Q: A tryptophan on one helix is the most distinctive residue of this site on a cyanobacterial acylphosphatase. The binder is a nanobody, and both chains are numbered sequentially.

Target: MAKAILLIKGRVQGVGYRWSTREKADALGLRGWVRNLKDGSVEACALGDRAVVEALIDWCKEGPAHADVSSVEVSWADSQEAESGSELSAARFEIR

Starting binder: QVQLQESGGGLVQSGGSLRLSCAASRNISSFNLIGWYRQAPGNQRELVASILSSGRTYYVDSVKGRFTISRDIAENTVYLQMNSLNPEDTAVYYCKGIIITSDGVSHYWGKGTQVTVSS

The two are predicted to dock like this:
């Protein structure tokens, strides 16, 4: 069980990024959420098997077809934070 | 049509070694993740080891130092070298692949191969 917080910069709002991230993460069986930030970036939280979370992160570097991703900054939570996170209570990956 | 075929399972005495192979029907570089899962009787299927398209590997704590995942891109095969086996490693081992495309996420499972470690 691993938890990552992603900060995604570039032309990433208004291009279906949040919807695409939710769909991919949900199909991967990951928990978490994705949201737009005021500065035009996208923030996401992904929780699940470490390798599967890494696969989502790799996809986020590309994003949906109309996105122009300039960077994906990744912060990993420790195992205790990952197992106690409120993201586990949601039935599927959320858009916030 | 994507297929994954496991081989290399069998019966081995405690302390022994086996190498599992997972042959893919397409270029293994096209998989975002290929991994080995195992399921013992009465248990849930659990991750054992995985390798990302980048070559980065991950292991569950119970197999670290004993198992090694690797790949041969030219042979389209992923391997699991299992050393220092003990009876708790007895399970059906499954190869799993994940492909992420613009259209969605596809999951592929092999049929599994039995590994039995006798005491």
């Amino acid at each position: 069980m691993a938890k990552a917080i992603l900060l995604i910069k570039g032309r990433v709002q208004g291009v279906g990024y949040r919807w695409s991230t939710r769909e991919k993460a949900d199909a991967l069986g990951l928990r978490g959420w994705v949201r737009n930030l005021k500065d035009g970036s996208v923030e996401a939280c992904a929780l699940g098997d470490r390798a599967v979370v890494e696969a989502l992160i790799d996809w986020c570097k590309e994003g949906p077809a109309h996105a122009d991703v300039s960077s994906v900054e990744v912060s990993w939570a420790d195992s205790q934070e990952a197992e106690s996170g409120s993201e586990l209570s949601a039935a599927r990956f959320e858009i916030r | 049509q994507v297929q994954l075929q496991e081989s290399g399972g069998g019966l081995v005495q405690s302390g022994g070694s086996l190498r599992l192979s997972c042959a893919a029907s397409r270029n293994i570089s096209s998989f975002n993740l290929i991994g080995w899962y195992r399921q013992a009787p009465g248990n849930q299927r659990e991750l054992v080891a995985s390798i990302l398209s980048s070559g980065r590997t991950y292991y569950v704590d119970s197999v670290k130092g004993r198992f090694t995942i690797s790949r041969d891109i030219a042979e389209n095969t992923v391997y699991l070298q299992m050393n220092s086996l003990n009876p708790e490693d007895t399970a059906v081992y499954y190869c799993k692949g994940i492909i992420i495309t613009s259209d969605g996420v596809s999951h592929y499972w092999g049929k599994g191969t039995q590994v039995t470690v006798s005491s």

What are the comparisons based on?

A: Structures and outcomes alike are computed, not measured, with each effect reflecting how a model rates the interface. Every candidate is made from the incumbent, the best design so far, and compared with it.

Q: What is the net effect of V105L on binding?

A: A large predicted loss. The binder's V105, in CDR3, nestles against target K24, A27 and L28. With leucine there is no reliable pose, suggesting little room for a longer side chain.

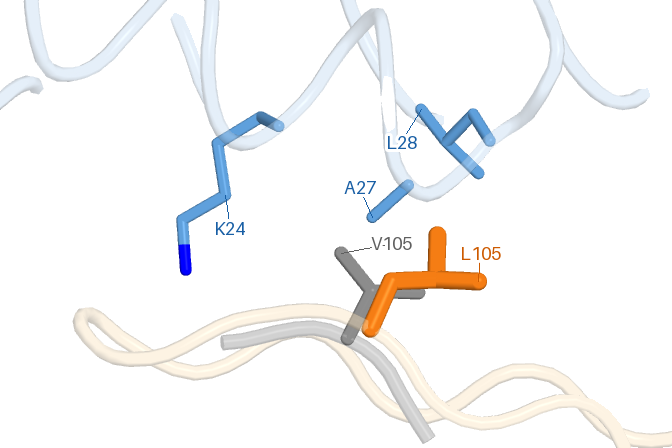
V105L beside target K24, A27 and L28, with the old side chain gray, the new one orange and target residues blue. The close-ups each come from a single predicted structure, whose polar contacts are dashed; the discussion ignores those that don't recur across predictions.

Q: What's the verdict on Y58Q?

A: Unfavourable, with weaker predicted binding. The binder's Y58, in CDR2, rests against target R50. Glutamine leaves the docking uncertain, perhaps because its flexible chain fits poorly here.

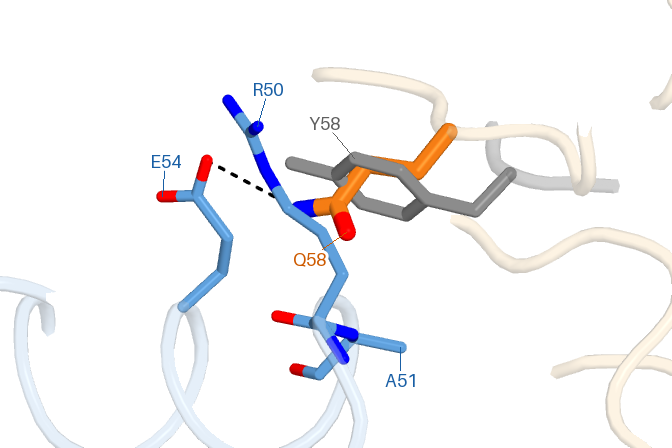
Y58Q with target R50, A51 and E54.

Q: Is the binder worse after S50I?

A: Yes, it is predicted to bind worse. Its CDR2 residue S50 only grazes target A51. The model cannot place the isoleucine variant confidently, so added bulk may crowd this spot.

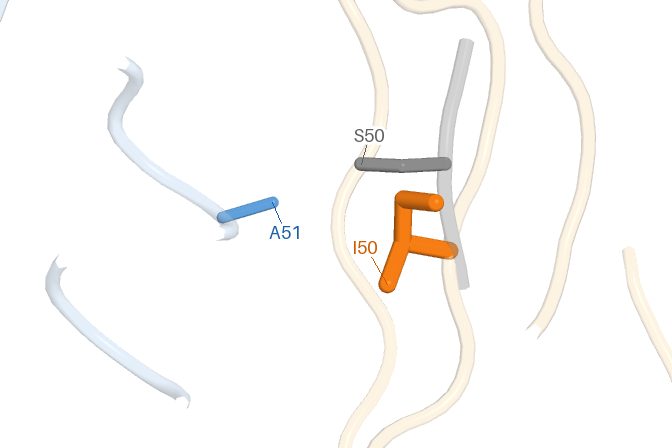
S50I beside target A51.

Q: What verdict would you give V105W?

A: Unfavourable; predicted binding drops sharply. Valine's packing against target K24, A27 and L28 gives way to an uncertain pose. Like leucine, tryptophan is hydrophobic but probably too large.

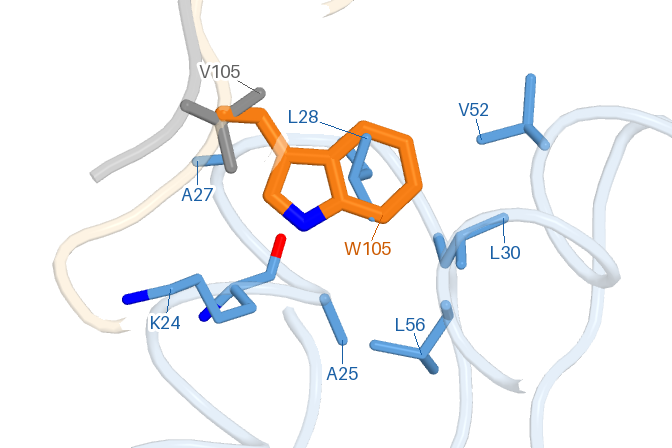
V105W laid onto the earlier design's pose, among target residues including K24, A27 and L28.

Q: Does N32D bring stronger binding?

A: No, predicted binding weakens greatly, and no dependable pose emerges. The binder's N32, in CDR1, has no steady target contact, so contacts don't explain this. Aspartate is similar in shape, making its negative charge a suspect.

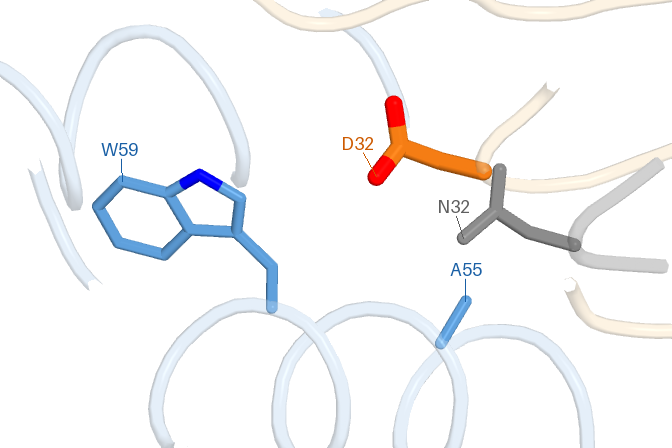
N32D near target A55 and W59.

Q: What is the net effect of S102R/H107L?

A: A predicted gain, giving a new incumbent. In CDR3, R102 keeps serine's backbone hydrogen bond to target K24 and also reaches target A65. L107 gives up histidine's hydrogen bond to the target's A27 backbone and only brushes A27 and L28. Arginine's reach may help, but neither replacement can be credited alone.

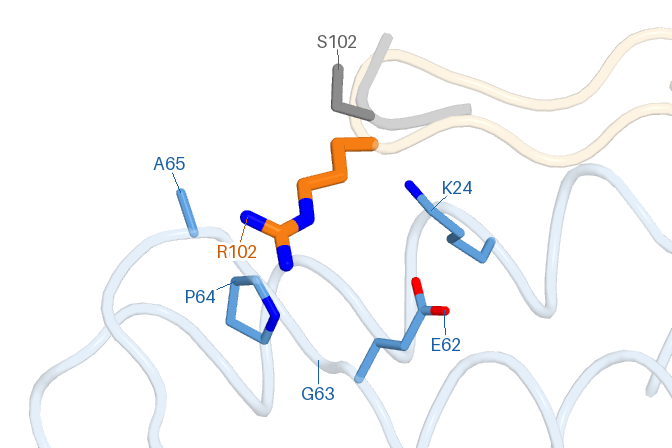
S102R with target K24 and the E62 to A65 stretch.

Q: What's the verdict on S53R?

A: Neutral. Predicted binding is about unchanged, and the incumbent stays. Neither side chain at this CDR2 position holds a steady target contact. A hydrogen bond from binder Y37 to target D49 disappears at no evident cost.

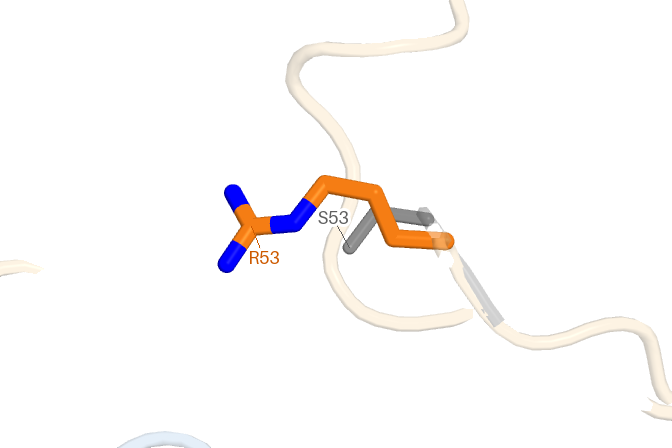
S53R, with no target residue close enough to draw.

Q: Is the binder worse after I100T/D103E?

A: Yes, far worse in the prediction, with no trustworthy pose. In CDR3, I100 packs against target K24, L28, A55 and the tryptophan, W59, while D103 only skims K24. A smaller, polar threonine plausibly suits that hydrophobic patch poorly, though the replacements aren't separated.

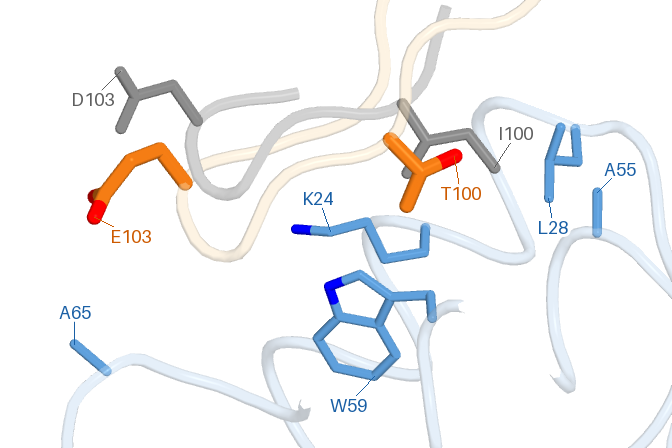
I100T/D103E with target K24, L28, A55, W59 and A65.

Q: What verdict would you give L107I?

A: Neutral; predicted binding is flat, so leucine stays. It lightly touches target A27 and L28, and isoleucine only A27. Such marginal contact probably makes branching unimportant.

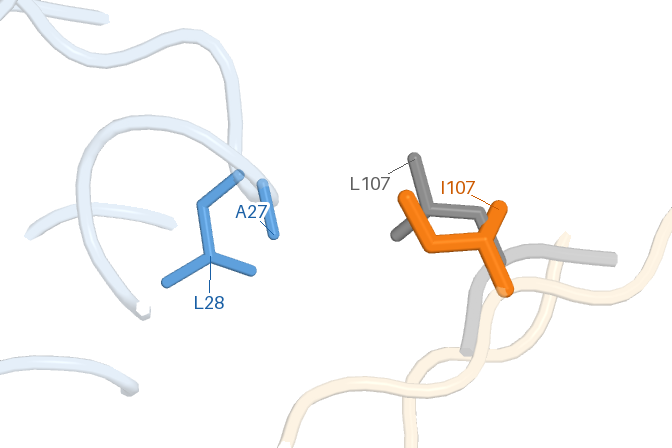
L107I beside target A27 and L28.

Q: Does N32T bring stronger binding?

A: No; predicted binding roughly matches the incumbent, which keeps asparagine. Threonine gains packing on target A55 while binder L52 loses it, possibly an even trade. Tolerance of an uncharged replacement fits the suspicion about aspartate's charge.

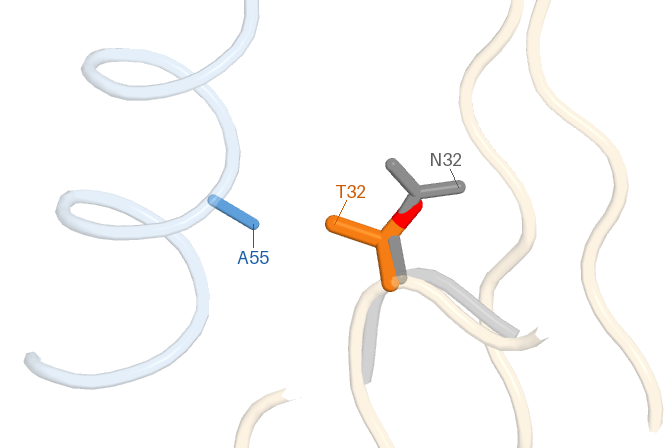
N32T beside target A55.

Q: What is the net effect of L33E/D103A?

A: A large predicted loss, leaving the pose unresolved. The binder's L33, in CDR1, covers target A51 and V52, whereas D103 hardly meets target K24. Burying glutamate against nonpolar residues is the likelier problem, but alanine may contribute.

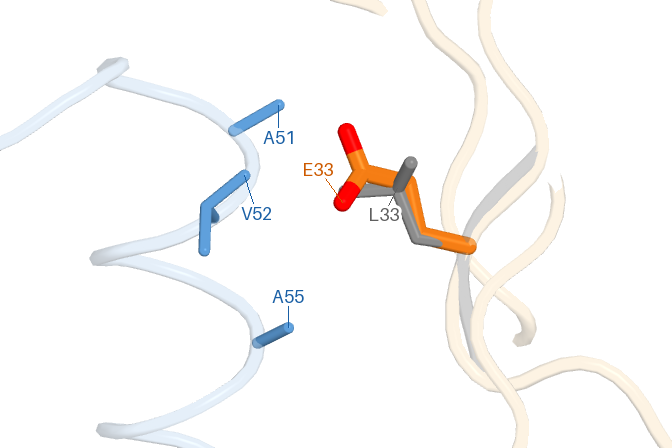
L33E laid onto the earlier design's pose, with target A51, V52 and A55.

Q: What's the verdict on R102Y?

A: Unfavourable, with weaker predicted binding. Tyrosine packs on target P64 and A65, and binder R56 gains a salt bridge to target D58. However, the backbone hydrogen bond to target K24, present with serine and arginine, is gone. The ring may shift CDR3 enough to break it.

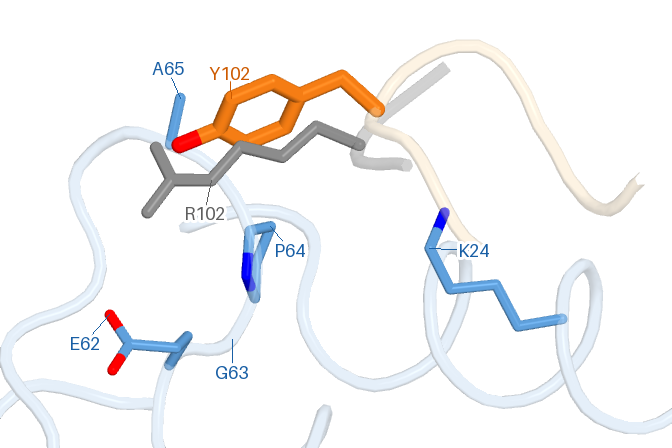
R102Y with target K24 and the E62 to A65 stretch.

Q: Is the binder worse after S50G?

A: No, it is predicted to bind better and becomes the incumbent. Serine's faint touch on target A51 vanishes with the side chain. Given the loss with isoleucine, the inference is that the target needs clearance here.

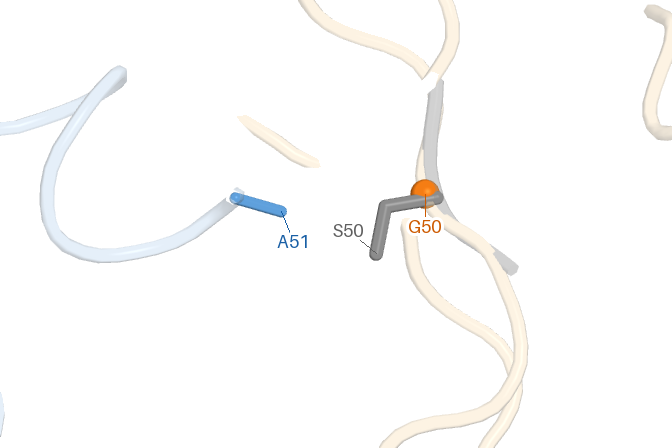
S50G beside target A51.

Q: What verdict would you give I100V/L107N?

A: Unfavourable; predicted binding falls steeply. Valine still meets target K24 and W59 but no longer A55. N107 trades leucine's light contacts for a hydrogen bond to the target's A27 backbone. Binder R102 gains one to the target's G63 backbone, while binder Y37 and I98 lose target D49 and V52, respectively. Poorer hydrophobic filling may outweigh the new bonds, though neither replacement is isolated.

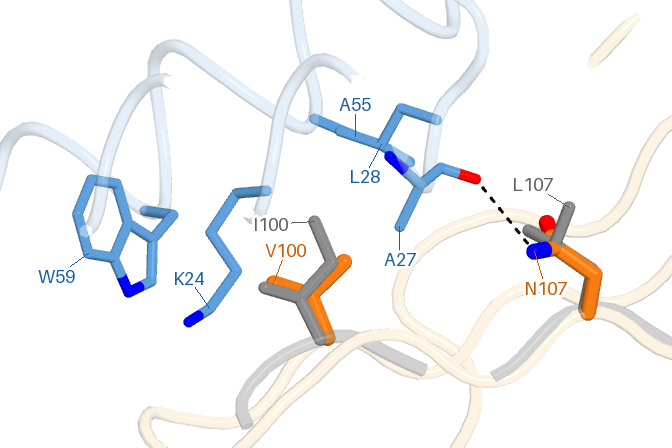
I100V/L107N with target K24, A27, L28, A55 and W59.

Q: Does L33I bring stronger binding?

A: No, predicted binding is much weaker. Isoleucine keeps leucine's contacts with target A51 and V52 and adds A55, which binder L52 loses. That hardly explains so large a drop; branching nearer the backbone may disturb the fit.

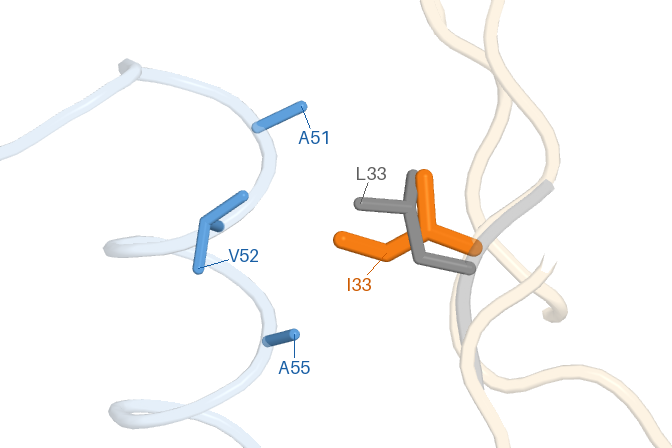
L33I with target A51, V52 and A55.

Q: What is the net effect of Y58N?

A: A predicted gain, so it is carried forward. In the incumbent, Y58 packs on target R50, A51 and E54 and hydrogen-bonds to E54. Asparagine keeps that bond and the A51 packing, so the ring appears dispensable. Binder Y37 and I98 again lose target D49 and V52, so these losses alone seem tolerable. A short amide may fit better than glutamine's longer one, although glutamine was assessed in the starting design.

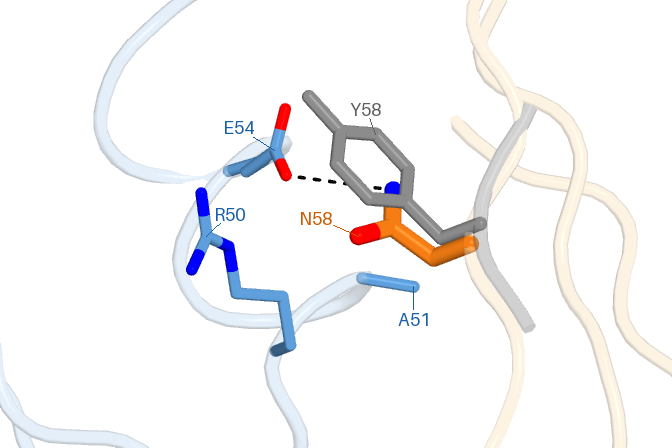
Y58N with target R50, A51 and E54.

Q: Which design is best overall?

A: The one carrying S50G/Y58N/S102R/H107L, with a confidently modelled interface and far better predicted binding than the start.

Final binder: QVQLQESGGGLVQSGGSLRLSCAASRNISSFNLIGWYRQAPGNQRELVAGILSSGRTNYVDSVKGRFTISRDIAENTVYLQMNSLNPEDTAVYYCKGIIITRDGVSLYWGKGTQVTVSS

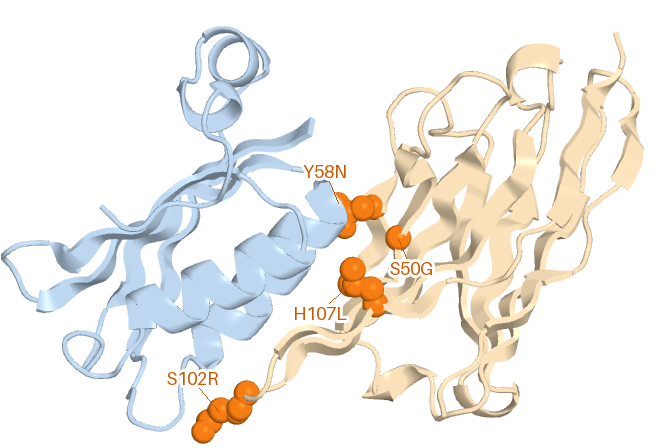
The final complex, with the target pale blue, the binder pale orange and side chains that differ from the start as orange spheres.

Q: What does this target want from a binder?

A: The predictions favor closely fitted aliphatic side chains against its helices. Binder I100 covers target K24, L28, A55 and W59, flanked by binder I98 and V105. Valine suits binder position 105, and leucine suits 33, over target A51 and V52. Binder L52 packs on target E54 and A55, and framework L47 on target D49.

The favored design also has polar anchors: backbone hydrogen bonds from binder T101 and R102 to target K24, and a salt bridge from binder R56 and a hydrogen bond from N58 to target E54. Glycine does best at binder position 50, while 53 and 107 show some latitude.

In the binder, the predictions argue against bulk at 50 or 105, aspartate at 32, isoleucine at 33, glutamine at 58 and tyrosine at 102. Shrinking I100 or charging L33 also looks risky, though that evidence comes only from paired replacements.